Substitutions in a minibinder against a DUF4411 family protein

The starting design was a 66-residue minibinder that laid its second helix across a mostly helical face of the target, a DUF4411 family protein from Gammaproteobacteria. Every structure and effect described here was computed, not measured.

Target sequence: MDFSFDTSAFIEPAVRLYPRDLFEPHWVWVEKLINDGQIRCTELVRDELQASEDELYKWAMHQSELFVPIDEAIQTAVTDVIKHFPTLTDYHRDRSGADPWVIALSLANGKCPVVTYEKMGKNSAPRIPNACVYFGIECFTWVDVFRATKFS

Starting design: MSPRKRARILHFIAKVNLHKRKKAASIGDEDLYLTHKVKIMYFERKLRRARMAAAGLVEEDPDNDD

Computed backbone of the complex, before any changes:
Amino acid sequence: MDFSFDTSAFIEPAVRLYPRDLFEPHWVWVEKLINDGQIRCTELVRDELQASEDELYKWAMHQSELFVPIDEAIQTAVTDVIKHFPTLTDYHRDRSGADPWVIALSLANGKCPVVTYEKMGKNSAPRIPNACVYFGIECFTWVDVFRATKFS
Amino acid sequence: MSPRKRARILHFIAKVNLHKRKKAASIGDEDLYLTHKVKIMYFERKLRRARMAAAGLVEEDPDNDD
Repeated sequence: MDFSFDTSAFIEPAVRLYPRDLFEPHWVWVEKLINDGQIRCTELVRDELQASEDELYKWAMHQSELFVPIDEAIQTAVTDVIKHFPTLTDYHRDRSGADPWVIALSLANGKCPVVTYEKMGKNSAPRIPNACVYFGIECFTWVDVFRATKFS
Repeated sequence: MSPRKRARILHFIAKVNLHKRKKAASIGDEDLYLTHKVKIMYFERKLRRARMAAAGLVEEDPDNDD
């Protein structure tokens, strides 16, 4: 596993950045990376997609290797995340609360880059990039993924 | 296992962890408190999913532990 995707890493490309009719080769490349085991995400991202994006959720469910079950290593990593960033478990965020689990998946897998379109939050309201800086995890966009995997 | 039976089991496990978290707080053990907080988060999510499946609102999660 080389990349931990958050929910925005599926939604922003689908809705705005990489419309499929113009960027089909890029989506095919992402599907290849998922099939190769390089792109993974926590099952809480599945919950968030199911709640918000019907067509994207259907696409994601066809990617049989995309969602990682929560194991003891991931649960241990989540304790470290919420110890330092307790507001990432804030009930007001959404029904699933995927953020701490996205970071925990990276921590449990050699601090692989987190792929996100979230921006840095204020110190009083930290977001995924704030936690990534703290833990020494790189934040990538799709462009960074394509460069790292030599998209052609 | 049925989603209704799964929900009852998950509810019990979440309750056990709530008790253990309260006990950890009473002795000031922060690491144990956080361990049980994460277990509660994990099992409460599974419980919500099981209850939704029992109500016919979603299909059962493909990674349910039998």

Binder Leu34, Lys37 and Val38 gathered around target Ile82, while binder Met41 rested on target Thr89 and Trp101, and binder Tyr42 on target Ile70. Around this core, salt bridges joined binder Asp31 to target Lys83, binder Lys39 to target Glu72, and binder Arg45 to target Glu43 and Asp47. The binder's tail reached target Arg46.

Round 1 made Y42D, replacing the ring that lay against target Ile70. For predicted binding, the variant was inferior to the running best, here the starting design. Asp42 still touched Ile70 and hydrogen-bonded to target Gln75, but sat near target Glu43. Charge repulsion and the missing ring probably outweighed the new bond.

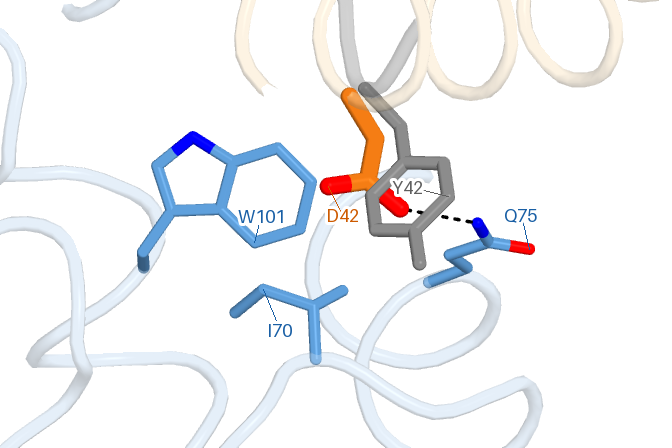
Y42D with target Ile70, Gln75 and Trp101, showing the old side chain in gray, the new one in orange and target residues in blue. Only one of the repeated predictions is pictured each time, with dashes for its possible hydrogen bonds; the description keeps to bonds found in a majority of the models.

Round 2 made E44K, at a glutamate with no steady target contact. With this substitution the complex was predicted to be far weaker, and the binder could no longer be placed reliably. The contacts did not explain the loss.

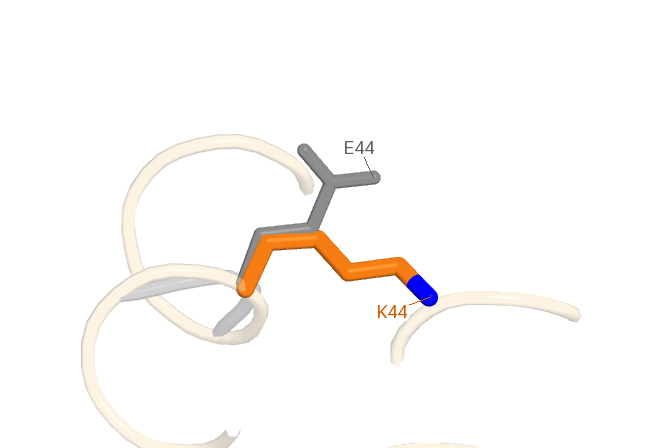
E44K laid onto the earlier pose, with no target residue near enough to draw.

Round 3 made E30R, where the glutamate just grazed target Lys83. Modelled binding declined sharply, and no dependable pose emerged. Arginine may have turned a weak attraction to that lysine into repulsion.

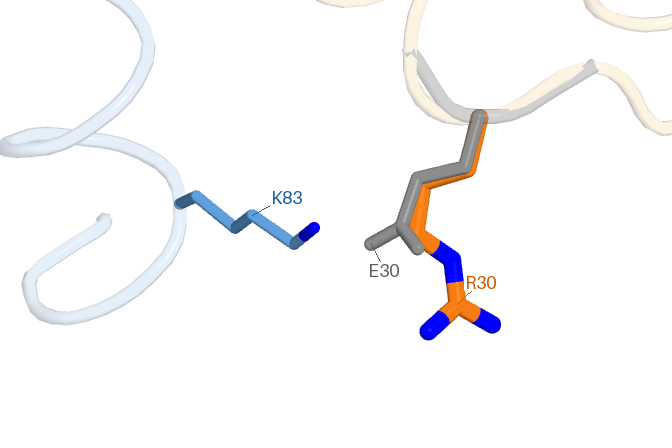
E30R laid onto the earlier pose, beside target Lys83.

Round 4 made V58D, at a loop valine that brushed target Gln50. The substitution greatly reduced predicted affinity and left the binder's position uncertain. So faint a contact hardly accounted for this, and the starting pose may simply have been easy to upset.

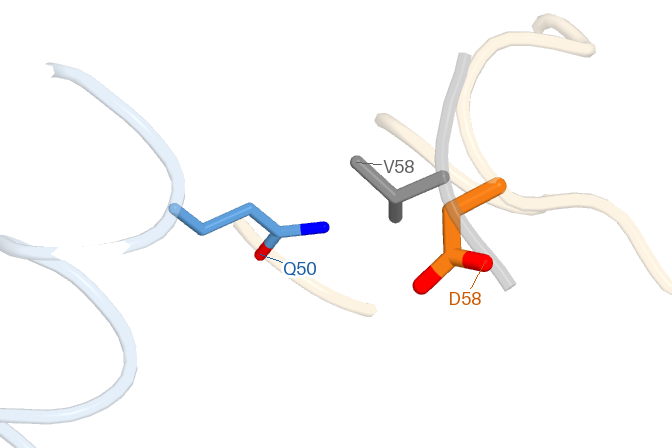
V58D overlaid on the earlier pose, near target Gln50.

Round 5 made V38I, at the valine nestled among target Gln75, Val78, Thr79 and Ile82. Computed binding went down steeply, with no convincing arrangement of the two chains. Isoleucine is only one carbon larger, which suggested that this site had little spare room.

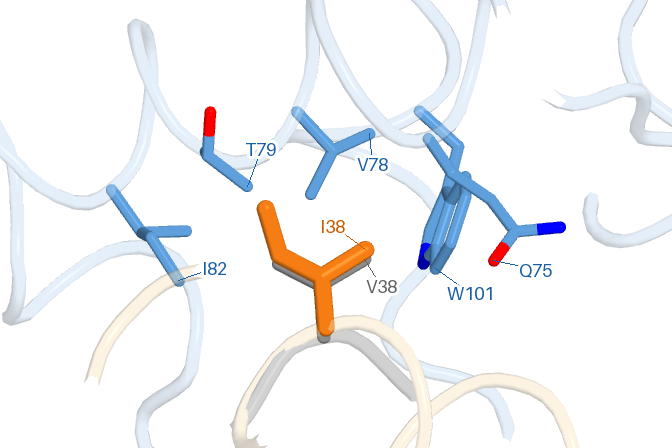
V38I on the earlier pose, among target Gln75, Val78, Thr79, Ile82 and Trp101.

Round 6 made L34S, at the leucine covering target Ile82 and Lys83. The predicted change in binding was a large decrease, and the binder had no well-defined placement. Small, polar serine probably could not cover the isoleucine and the hydrocarbon stem of the lysine.

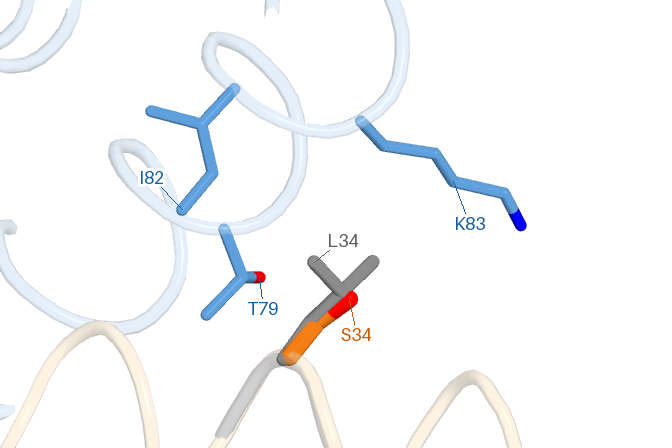
L34S on the earlier pose, with target Thr79, Ile82 and Lys83.

Round 7 made R45F, still on the starting design. The arginine had leaned on target Glu43 and Leu44 and formed salt bridges with Glu43 and Asp47, while lying close to target Arg46. The variant was predicted to be the superior binder and became the running best. Phe45 lay against target Glu43, Leu44, Asp47 and Ile70, and binder Lys46 took up a salt bridge with Glu43, although binder Arg49 lost its hydrogen bond to target Gln50. Despite its charged rim, this patch apparently offered a nonpolar floor that suited a ring. Removing a positive charge beside Arg46 may also have helped.

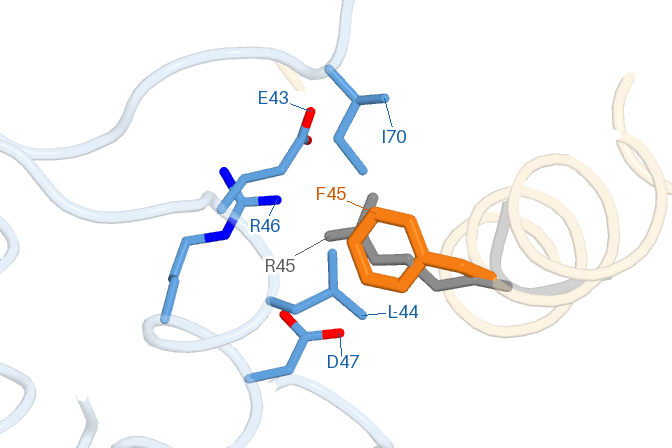
R45F with target Glu43, Leu44, Arg46, Asp47 and Ile70.

Round 8 added R49K to the R45F design, in which binder Arg49 paired with target Asp47 and lay near target Arg46. The modelled complex was weaker. Lys49 kept the salt bridge, rested against Asp47 and remained close to Arg46, so the contacts gave no clear reason for the preference for arginine.

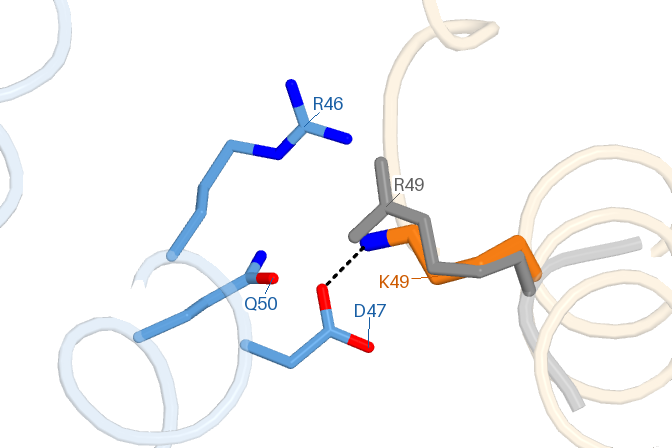
R49K with target Arg46, Asp47 and Gln50.

Round 9 made V38H, at the valine seated against the target helix bearing Gln75, Val78, Thr79 and Ile82. When it was introduced into the running best, predicted binding declined severely and no trustworthy pose remained. A bulkier, more polar ring was probably a poor match for this snug site.

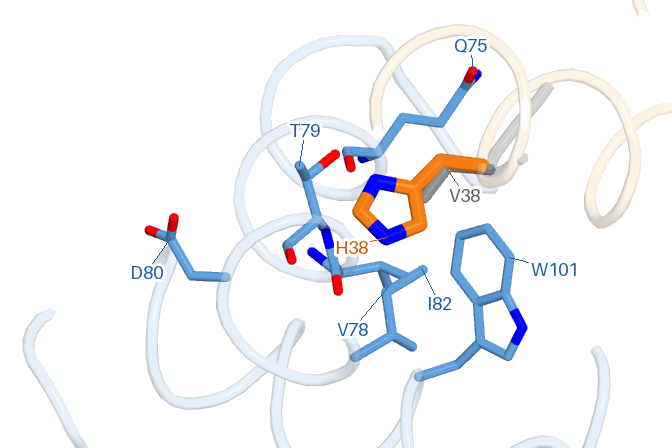
V38H on the earlier pose, with target residues including Gln75, Val78, Thr79 and Ile82.

Round 10 made K37E, at a lysine resting on target Ile82. The substitution enhanced predicted affinity, and R45F+K37E became the running best. Glu37 still rested on Ile82 and made no new salt bridge. Meanwhile, binder Phe45 lost contact with target Asp47, and binder Lys46 its pairing with target Glu43. The contacts did not explain the gain, though a less positive binder may have better suited a target that is acidic overall.

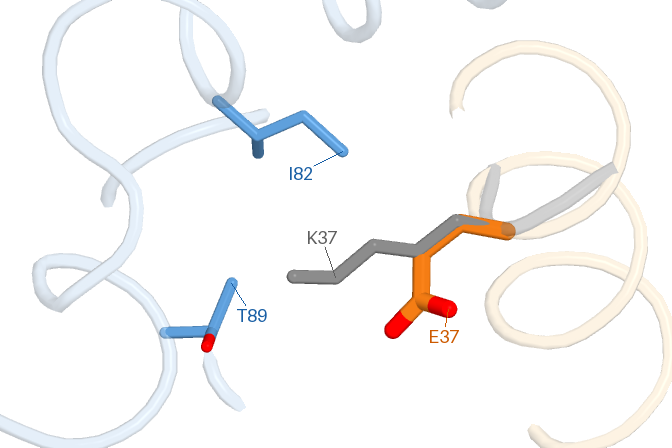
K37E with target Ile82 and Thr89.

Round 11 made D29N, at a loop aspartate with no lasting hold on the target. Expected binding stayed about where it was, and the substitution was not kept. Asn29 made no steady contact either, so the charge here seemed to matter little.

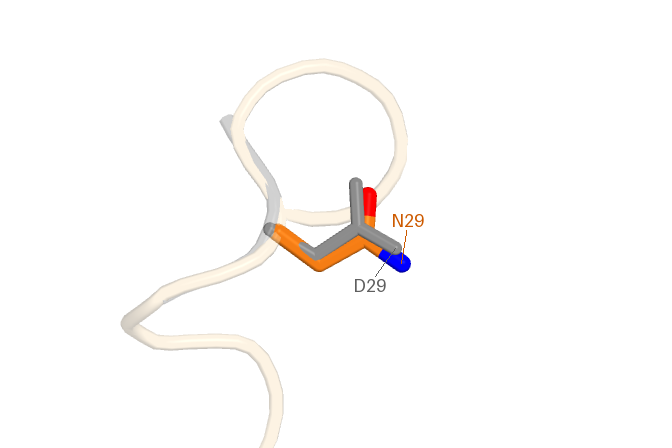
D29N, with no target residue close enough to show.

Round 12 made D63R in the binder's tail. This aspartate had originally paired with target Arg46 but had no steady partner in the running best. The computed result was a large decrease in binding. Arg63 lay against target Pro69 and binder Met41 reached target Ile82, but binder Asp31 lost its salt bridge to target Lys83. Reversing the charge may have shifted how the whole binder sat.

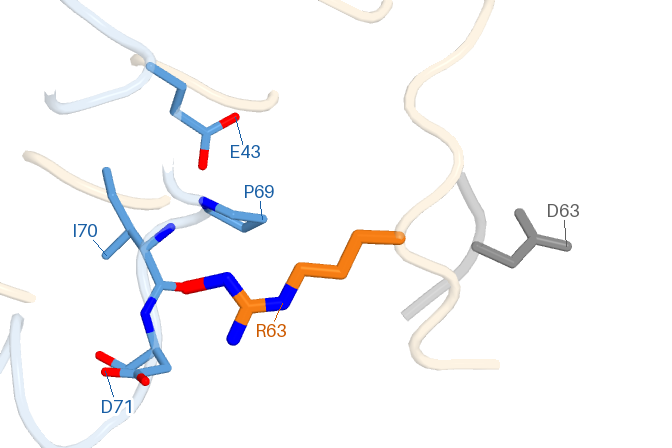
D63R with target Glu43, Pro69, Ile70 and Asp71.

Round 13 made D65L, at another tail aspartate without a regular target partner. In predicted binding, the variant was inferior to the running best. Leu65 found no steady contact. Binder Met41 and Lys46 gained contacts with target Ile82 and Glu43, respectively, but the bridge from binder Asp31 to target Lys83 was again lost, which may have contributed.

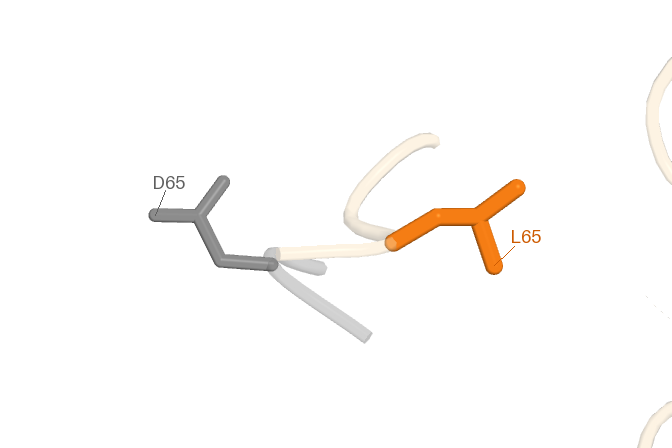
D65L with the old binder laid onto the new pose and no target residue near enough to draw.

Round 14 made F45R, restoring arginine where the ring lay on target Glu43, Leu44 and Ile70. The complex was predicted to be far weaker, with no reliable pose. This supported the value of a ring here. The variant was also simply the starting design plus K37E, so the benefit of Glu37 may have depended on Phe45.

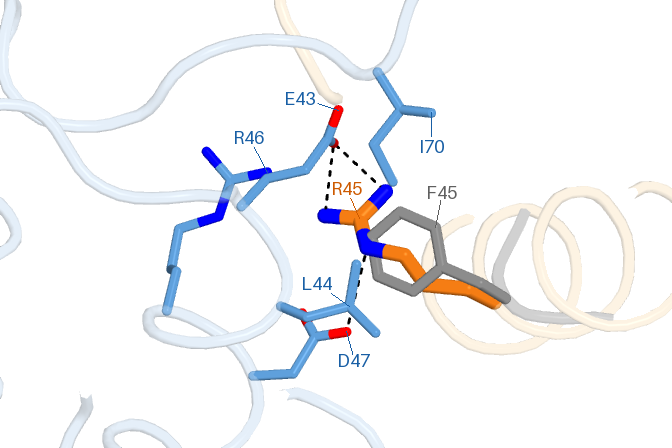
F45R with target Glu43, Leu44, Arg46, Asp47 and Ile70.

Round 15 made K39T. The lysine had formed a salt bridge with target Glu72 and had both touched and hydrogen-bonded to target Gln75. Modelled binding declined steeply. Thr39 held none of these contacts, probably because it was too short and lacked the charge. A regained bridge from binder Lys46 to target Glu43 did not compensate.

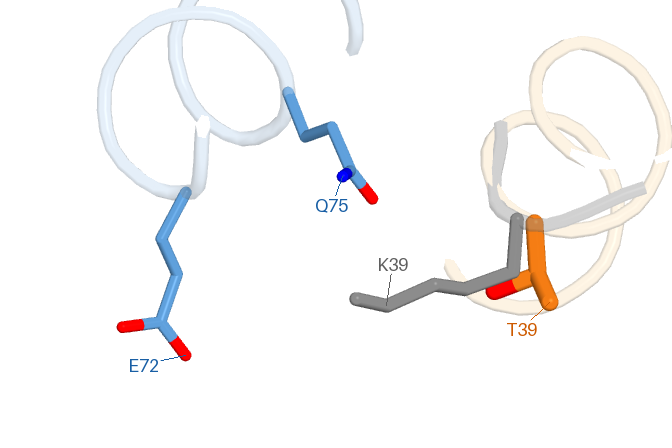
K39T with target Glu72 and Gln75.

Round 16 made V38L, at the valine enclosed by target Gln75, Val78, Thr79 and Ile82. The substitution greatly reduced expected affinity, and the binder's placement became uncertain. Since hydrophobic leucine and isoleucine had fared badly along with histidine, size and shape seemed the likeliest constraint.

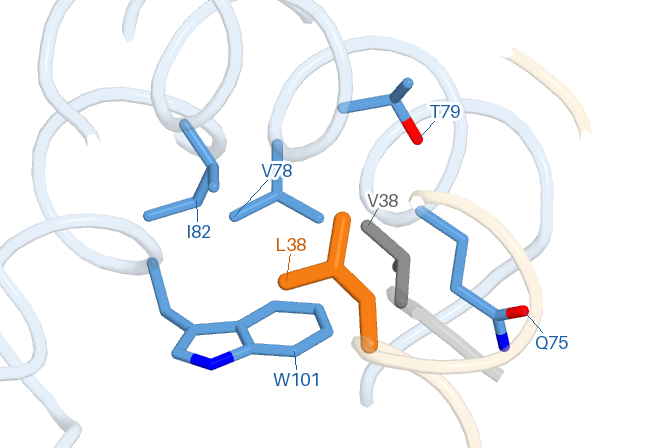
V38L on the earlier pose, among target Gln75, Val78, Thr79, Ile82 and Trp101.

Round 17 made F45Y, adding a hydroxyl to the ring against target Glu43, Leu44 and Ile70. Predicted binding more or less stayed put, and Phe45 was retained. Tyr45 kept that packing and hydrogen-bonded to target Glu43 and Arg46, while binder Asp61 lost its salt bridge to Arg46. The ring appeared to supply the benefit, with the polar gains and losses roughly cancelling.

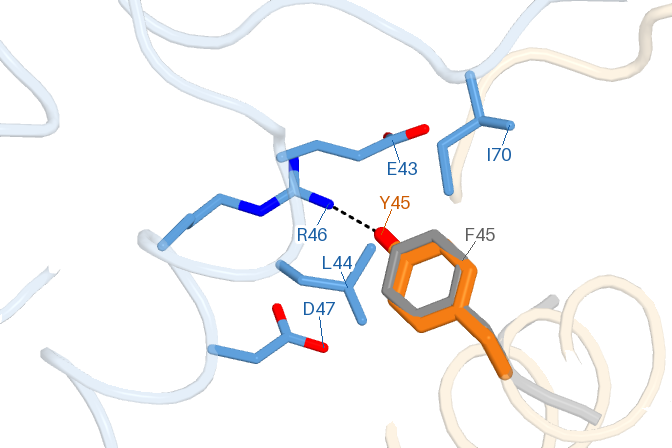
F45Y with target Glu43, Leu44, Arg46, Asp47 and Ile70.

The best design overall was R45F+K37E. It was predicted to bind far better than the starting design, and its interface was modelled with confidence.

Final design: MSPRKRARILHFIAKVNLHKRKKAASIGDEDLYLTHEVKIMYFEFKLRRARMAAAGLVEEDPDNDD

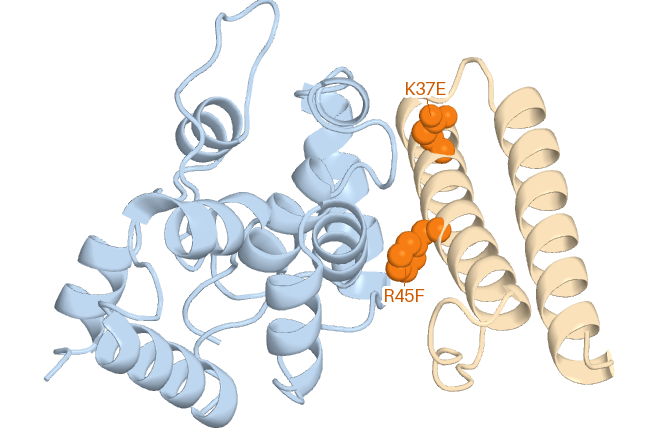
The whole final complex, with the target in pale blue, the binder in pale orange and the R45F+K37E side chains as orange spheres.

For this target, the predictions favored a helix with a closely fitted nonpolar face. On the binder, that meant Leu34 over target Ile82 and Lys83, compact Val38 among target Gln75, Val78, Thr79 and Ile82, and Tyr42 on target Ile70. Binder position 45 preferred an aromatic ring over target Leu44 and Ile70, with phenylalanine and tyrosine about equal. Binder Met41 lay on target Thr89 and Trp101 in both the starting and final designs, but was never varied.

Around that face, the predictions favored binder Lys39 reaching target Glu72 and Gln75, arginine over lysine at binder position 49 beside target Asp47, and glutamate over lysine at binder position 37. Acidic binder residues, Glu30 and the unvaried Asp31, faced target Lys83. The binder changes they disfavored were enlarging Val38, putting short polar or acidic side chains at 34, 39 or 42, and returning arginine to 45. They also argued against reversing the charge at 30, 44 or 63, and against aspartate at 58 or leucine at 65, even though those positions made little or no contact with the target when they were changed.